# Editing a minibinder against a Zoogloea phage tail assembly protein

Our target was a phage tail assembly protein from Zoogloea.

Target sequence: MTATTNTTAGKAGSLTTVELDHPITRGETEIRSVQIRKPKAGDLRGVSLSDLFDMKADTVMAVLPRVSTPTLAPHEINQLEVADLFKFSVRLVAVLLPAEAQQEVTQLGLN

Starting minibinder: MIDLDILESILHFVKVIVELAPDFDKDDVKILIAIARFLDRQKNKAKKTPNDKEYKKLRKVKKELDKLLRRLRRLLKRLEEEEESQ

Predicted structure:
Amino acid sequence: MTATTNTTAGKAGSLTTVELDHPITRGETEIRSVQIRKPKAGDLRGVSLSDLFDMKADTVMAVLPRVSTPTLAPHEINQLEVADLFKFSVRLVAVLLPAEAQQEVTQLGLN
Amino acid sequence: MIDLDILESILHFVKVIVELAPDFDKDDVKILIAIARFLDRQKNKAKKTPNDKEYKKLRKVKKELDKLLRRLRRLLKRLEEEEESQ
């Protein structure tokens, strides 16, 4: 195991973790993975769910600071490669879907 | 049961992602497959008594989902083969 910045206590599920293709440099550290939590209603204030499901970049970029760990700064988000932004988008959609959808993700993760 | 408009929005999102984001890893692809399988199940629940407009929409969605799932499974197989080659 080569843990650099992540905890080794229990593995974060792939549903909530984005492994960045292009790590973000922050002083002496490098952010290589970012965890996304399930948004609460306040995290979606001012956000259209249809815009989010349509993959509107402005919408995804507005939600990310509210739900990411570590919290991403606006300039860091503006510099994301498009492939990394899409990885965030996929996780956001998956965690926003009803419990039936999350059961499908869990079943695939268990296999 | 999700609304048909939301189902179409999510389907469109997944189609765009698959076409534009070539650098996905296996975990990304598995999540996309799970989303597509969920949409396929929701589509089947909506088929019981659709009107003509809904029926045409559901047939288009099924065709799109079948193509998408085939492509995603192929991508996952390729990623698994690449990992085995290393």

Everything said here about binding, structures and outcomes alike, came from computational prediction rather than measurement.

## F38P + R41Q

We began in the binder's second helix, where F38 lay against target L97, P98, E100 and A101, and R41 formed a salt bridge with target E104. With F38P + R41Q, predicted binding was sharply reduced, and no reliable complex emerged. Proline lacks the backbone hydrogen a helix needs, making it the likelier culprit, although the bridging charge went too. The starting design remained the current lead.

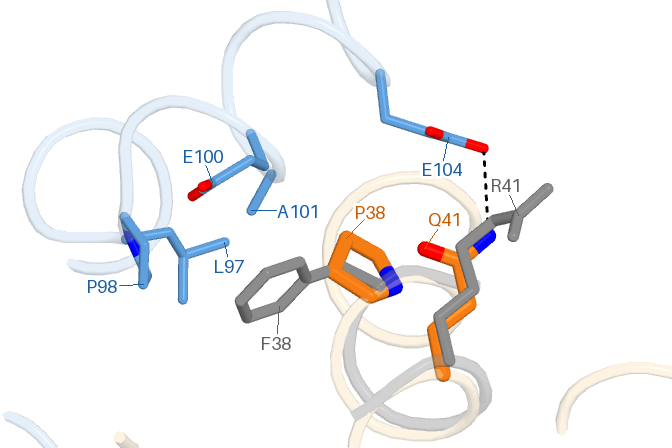
F38P + R41Q is shown near target L97, P98, E100, A101 and E104, with old side chains gray, new ones orange and target residues blue. Only one of the repeated predictions is pictured each time, with dashes for its possible hydrogen bonds; the text goes by what most predictions agree on, which may be fewer bonds.

## I10T + I17A

In the first helix, I10 touched target F53, while I17 met target M55, F86 and V90. Shrinking both was predicted to be neutral, and the variant was not kept. T10 now touched target L97, and A17 retained M55 and F86. Apparently neither isoleucine was essential.

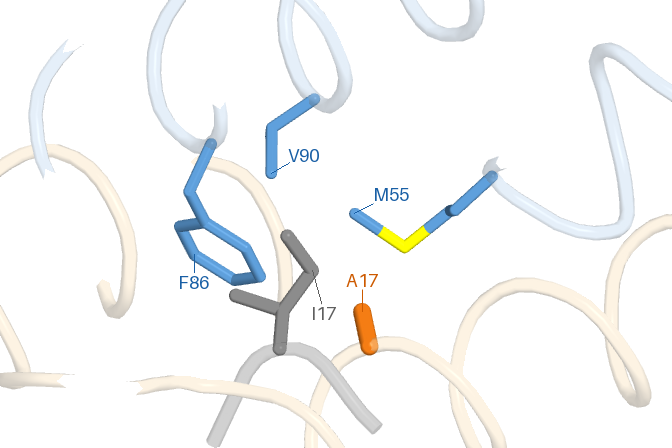
I17A is shown with target M55, F86 and V90.

## L20S + A34M + R37F

Binder L20 rested on target F86, A34 sat against target E104 and V105, and R37 grazed target E104 and L108. Replacing all three was predicted to weaken binding greatly. The binder could not be placed with confidence; methionine may have crowded the alanine's site, but the other edits could also have contributed.

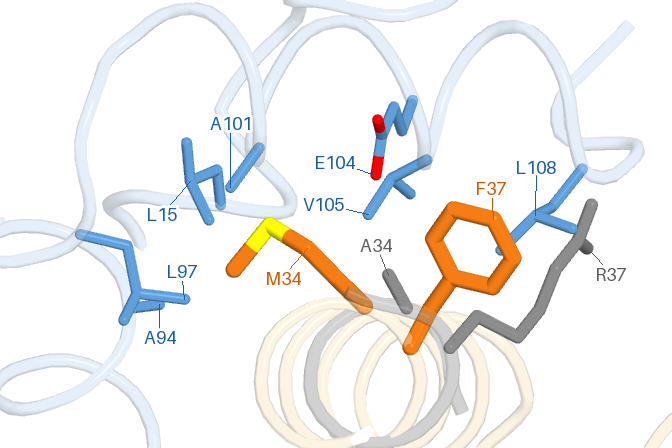
A34M + R37F appears among target residues including E104, V105 and L108.

## H12R + L32M

Here H12 only brushed target D54, and L32 contacted target V90. Predicted binding was essentially unchanged by the pair, so the current lead stood. R12 found no lasting partner and M32 made only marginal contact with V90, suggesting that neither original contact mattered much.

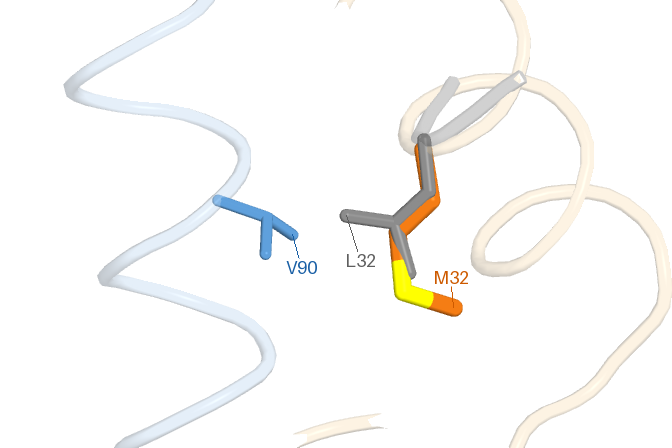
L32M is shown beside target V90.

## I2Y + L32F + R37Q

Near the binder's beginning, I2 touched target P98; L32 met target V90, and R37 skimmed target E104 and L108. This combination was predicted to be strongly deleterious. It gave no trustworthy arrangement to inspect. Perhaps one of the new rings was too bulky, but there were no contacts to settle that.

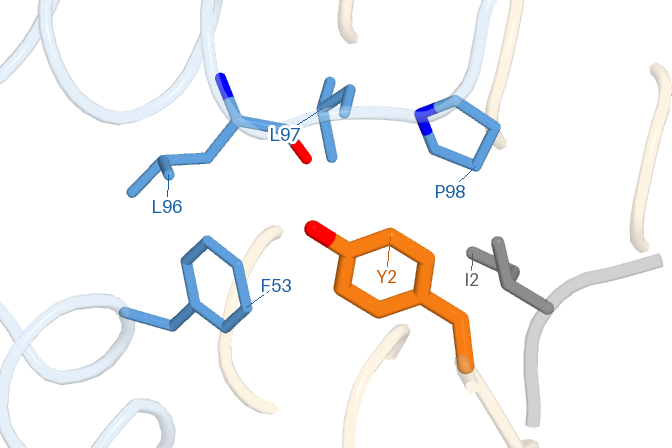
I2Y is shown near target F53, L96, L97 and P98, with the variant overlaid on the earlier design's pose.

## F13L + A34P + Q42M

Consider binder F13, which nestled among target F53, M55, S89, V90 and V93. It changed along with A34, which touched target E104 and V105, and Q42, which hydrogen-bonded to target E100. Predicted binding was greatly reduced, leaving no convincing complex. A mid-helix proline and the loss of a well-surrounded ring were both plausible causes.

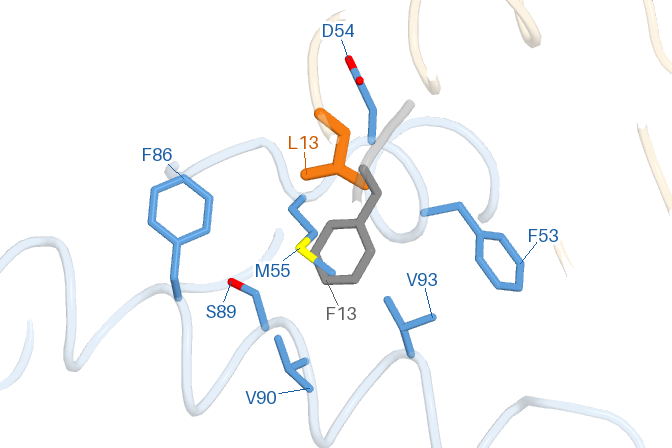
F13L is shown among target residues including F53, M55, S89, V90 and V93.

## A21I + R41P

Binder A21 contacted target F86, and R41 paired with target E104. Together, A21I + R41P was predicted to weaken binding severely, and the binder's placement became uncertain. Proline probably disturbed the second helix while removing its bridge to E104, though a contribution from the larger isoleucine could not be excluded.

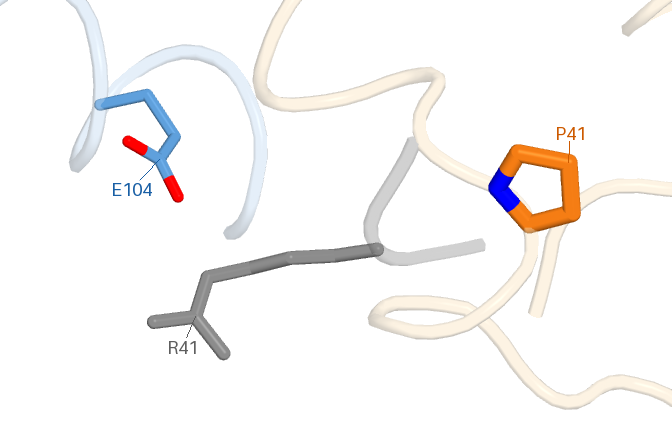
R41P appears beside target E104, with the variant superimposed on the earlier design's pose.

## I10V + F13L + K45E

This variant changed I10, on target F53; F13, in the target patch around M55 and V93; and K45, salt-bridged to target E100. It was predicted to be highly deleterious.

This time we had contacts to examine. V10 scarcely reached the target, L13 kept target F53, M55 and V93 but lost S89 and V90, and E45 had no stable partner. Thinner packing and a negative charge near target E100 probably shared the blame.

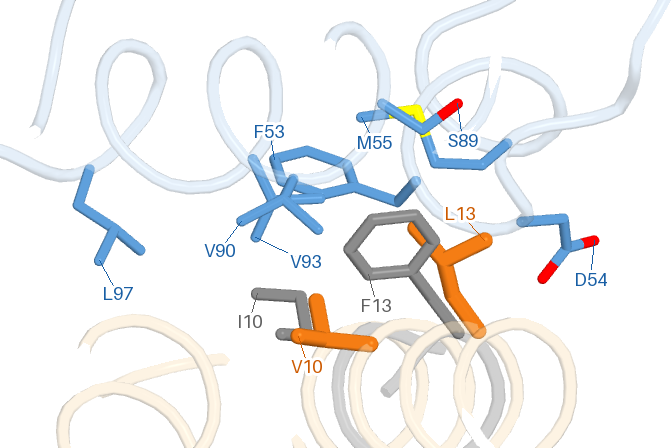
I10V + F13L is shown with target residues including F53, M55, V90 and V93.

## F24V + D27S + I35V

From the binder's loop, F24 reached target F86, K87 and V90. In the following helix, D27 touched target S14 and I35 met target A94 and L97. When all three became smaller, predicted binding was drastically reduced, with no dependable bound structure. Trimming two hydrophobic side chains at once may have left too little packing.

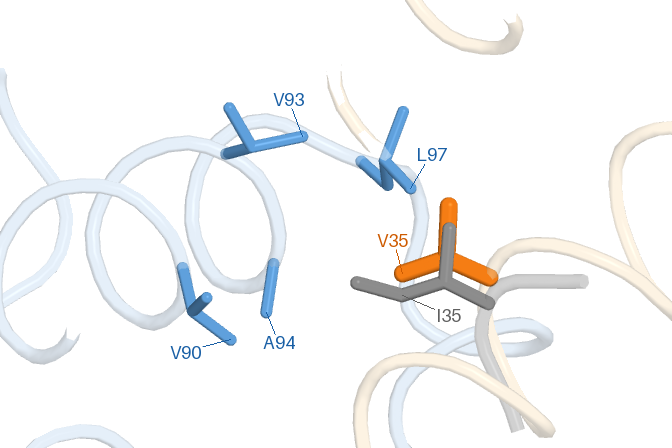
I35V is shown near target V90, V93, A94 and L97.

## F38T + R41K

We returned to F38, over target L97, P98, E100 and A101, and R41, paired with target E104. These replacements were predicted to be neutral and were not carried forward. T38 retained L97 and A101, while K41 preserved the salt bridge. The ring was therefore dispensable here, which suggested that the earlier loss at these positions came from the proline or the missing charge.

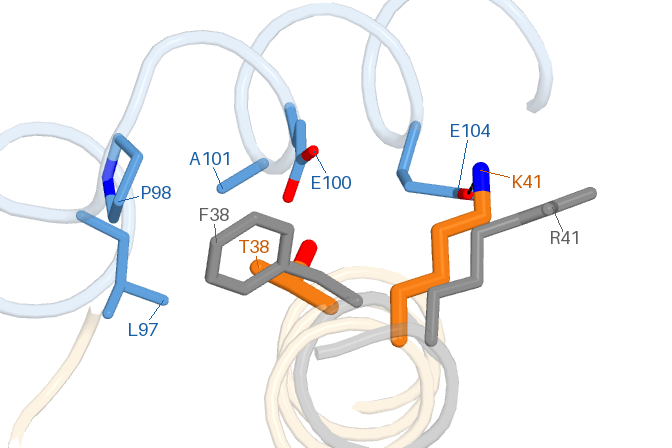
F38T + R41K appears with target L97, P98, E100, A101 and E104.

## L32V + F38W

Now L32, on target V90, became smaller, while F38, on the target patch around L97 and A101, became larger. Predicted binding was improved, and this variant became the current lead.

V32 still touched target V90, and W38 covered target L97, P98 and A101. Binder P22 also replaced A21 against target F86. Tryptophan's broader ring may have buried more surface, but the contacts did not clearly explain the gain, and neither edit was tested alone.

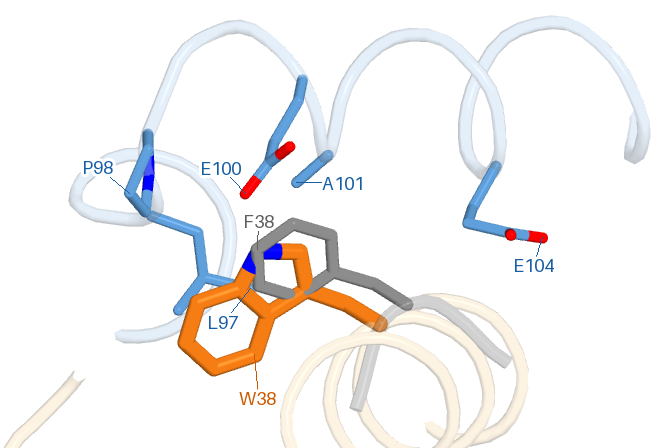
F38W is shown with target L97, P98, E100, A101 and E104.

## I6L + S9F + I10K

In the current lead, I6, S9 and I10 all touched target F53, and S9 also hydrogen-bonded to target D54. Editing the three was predicted to weaken binding. F9 lay against F53 and D54, but L6 and K10 made no persistent contact, and binder F13 lost target S89, V90 and V93. A bulky ring or a charge beside this hydrophobic patch may have shifted the first helix.

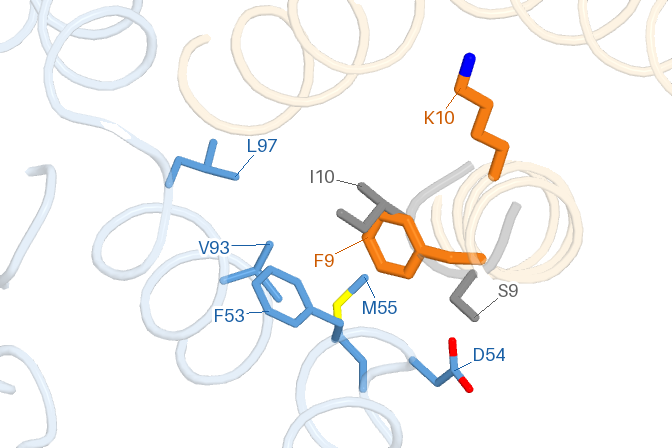
S9F + I10K is shown near target F53, D54, M55, V93 and L97.

## L20N + K45R

Binder L20 leaned on target F86, and K45 bridged to target E100. With L20N + K45R, predicted binding was about unchanged, and the current lead stayed. Both new residues kept their predecessors' partners, which probably explained the tolerance, although binder P22 lost its contact with F86.

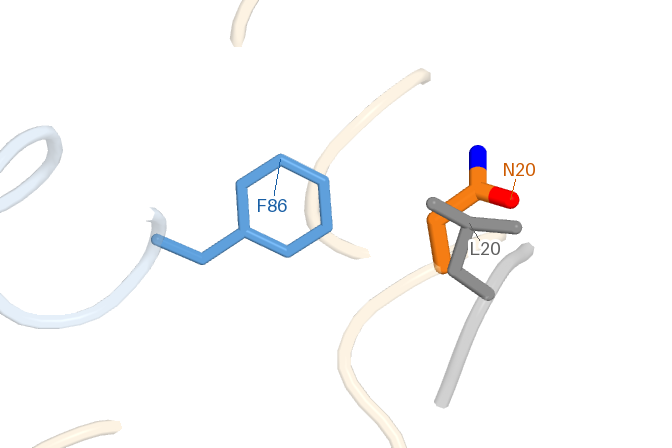
L20N is shown beside target F86.

## S9L + D23F

Binder S9 touched target F53 and hydrogen-bonded to target D54, while binder D23 sat near another negative charge, target D21. The pair of edits was predicted to be beneficial, and both joined the current lead.

L9 packed against target S50 and F53, and F23 against target V82, A83 and F86. Elsewhere, binder H12 gained a hydrogen bond to target D54, while I17 lost target F86 and V90. The likely benefit was hydrophobic contact toward both ends of the first helix, together with relief of charge repulsion.

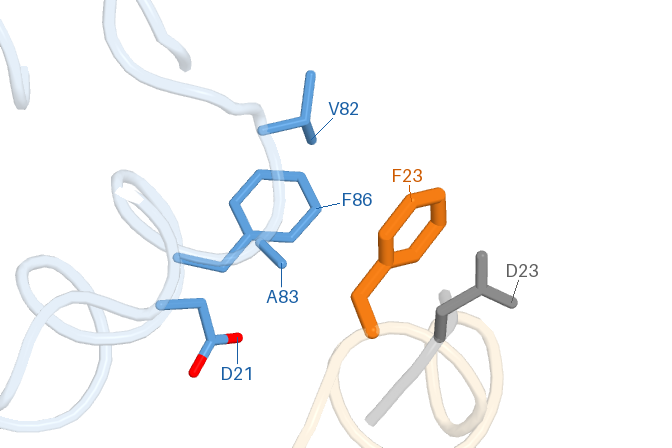
D23F appears with target D21, V82, A83 and F86.

## D27E + D28N + A34L

At this point D27 grazed target R91, D28 formed salt bridges with target K87 and R91, and A34 fitted against target E104, V105 and L108. Predicted binding was much reduced in this variant, and no credible docking remained. Neutralizing D28 or crowding position 34 could have been responsible. Every replacement of A34 had accompanied a large loss, though always alongside other edits.

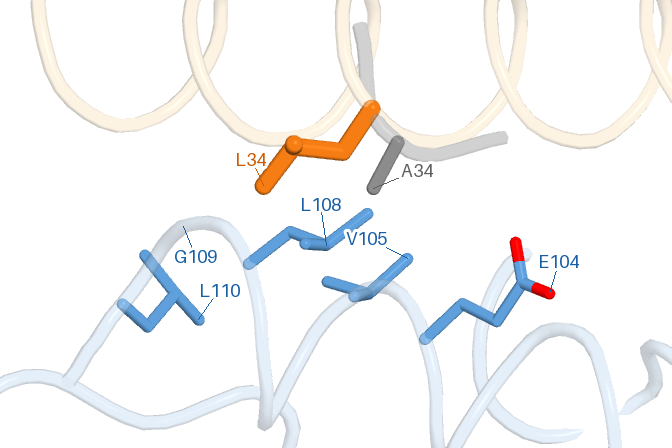
A34L is shown near target E104, V105, L108, G109 and L110.

## I10V + F24L

Binder I10 now contacted target L97, and F24 reached target M55, F86 and V90. Making both smaller was predicted to be neutral, so neither edit was kept. V10 only skimmed the target and L24 lost regular contact, while binder L20 gained target M55. With F23 also covering target F86, the neighbours may have compensated.

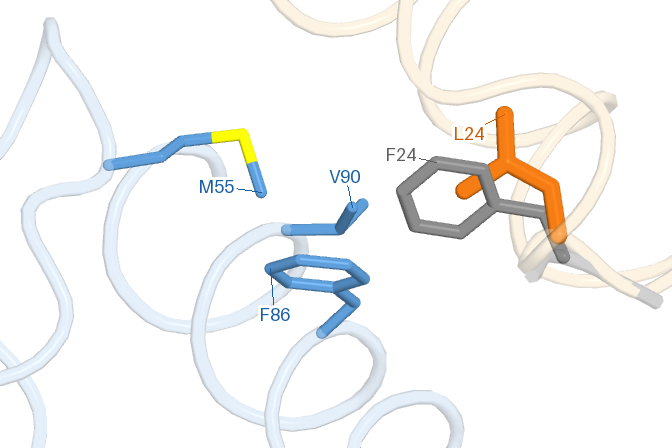
F24L is shown with target M55, F86 and V90.

## V16A + I17Y

Both V16 and I17 rested on target M55. Shrinking one and enlarging the other was predicted to be deleterious. A16 touched target D54 instead, while Y17 reached target M55 and V90, and binder F24 lost V90. Tyrosine may have displaced F24, or the valine may have been missed; with contacts also gained elsewhere, the cause stayed unclear.

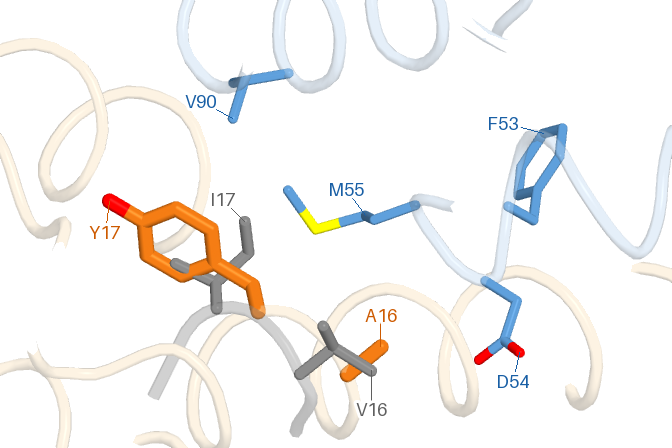
V16A + I17Y appears near target F53, D54, M55 and V90.

## I17A + K45R + L68Y

Binder I17 touched target M55, K45 paired with target E100, and L68, in the third helix, had no consistent target contact. This combination was predicted to strengthen binding and became the current lead.

A17 just brushed M55, R45 kept the bridge, and Y68 stayed off the interface. Binder L20 gained target M55, and D27 hydrogen-bonded to the backbone of target N111. The binder may have settled differently, but I17A and K45R had each appeared in neutral variants, and no single edit could be credited.

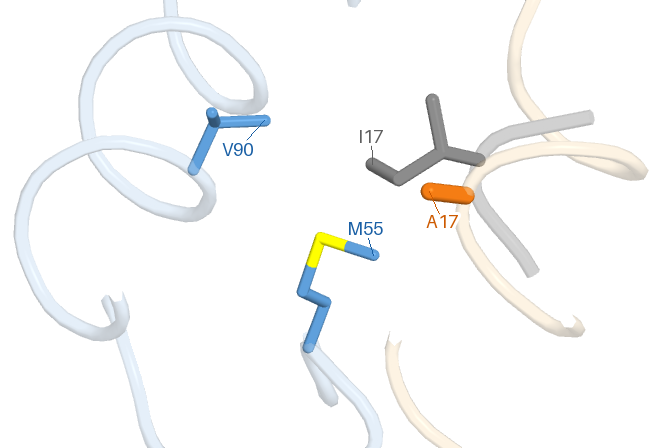
I17A is shown beside target M55 and V90.

## F23M + D28A

Binder F23 covered target V82 and F86, while D28 touched target K87 and bridged to target R91. Under F23M + D28A, predicted binding was reduced, and the current lead held. M23 contacted target V82, A83 and F86, and A28 touched target V90. Binder D25 took over the bridge to R91, but apparently this did not make up for losing the ring, the original charge, or both.

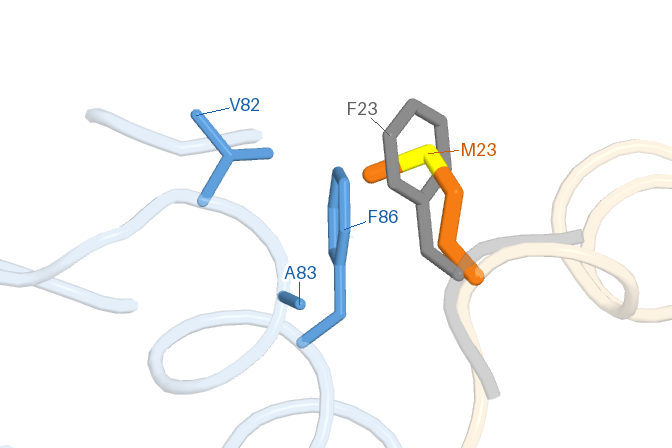
F23M is shown with target V82, A83 and F86.

## The resulting design

The best design overall carried S9L + I17A + D23F + L32V + F38W + K45R + L68Y, and its predicted binding was greatly improved over the start, with a confidently modelled interface.

Final sequence: MIDLDILELILHFVKVAVELAPFFDKDDVKIVIAIARWLDRQKNRAKKTPNDKEYKKLRKVKKELDKYLRRLRRLLKRLEEEEESQ

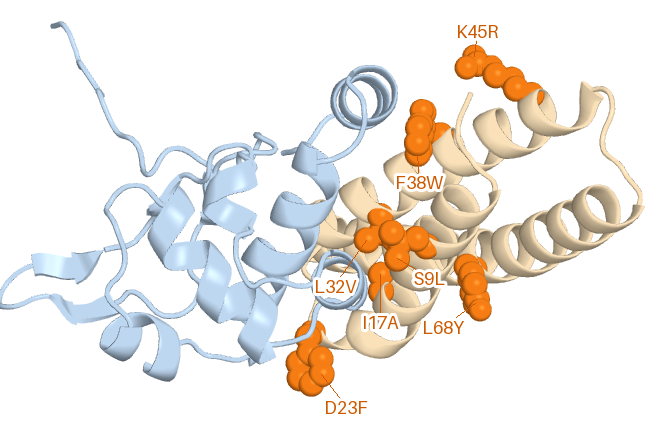
The whole final complex is shown with the target pale blue, the binder pale orange and side chains that differ from the start as orange spheres.

So what did this target want? The predictions favored a hydrophobic face along the binder's first helix and loop. L9, F13 and V16 covered the target's F53 and M55 patch, while L20, F23 and F24 gathered around target F86. Aromatic rings appeared preferable at binder positions 13 and 23, whereas 10, 17, 20 and 24 accepted smaller residues in some combinations.

Along the second helix, the modelled interface relied on aliphatic I31 and I35 against the target stretch from V90 to L97, a small alanine at 34, and a broad tryptophan at 38 over target P98 and A101. Complementary charges flanked them: acidic D28 faced target R91, basic R37 and R41 faced target E104, and R45 faced target E100. Either lysine or arginine served at 41 and 45.

Because edits always came in groups, the warnings remained inferences. The predictions favored avoiding proline in the second helix, bulk at 34, removal of the acid at 28, and simultaneous trimming of 24 and 35. They also favored keeping negative charge away from binder positions 23 and 45, where the target presented acids of its own.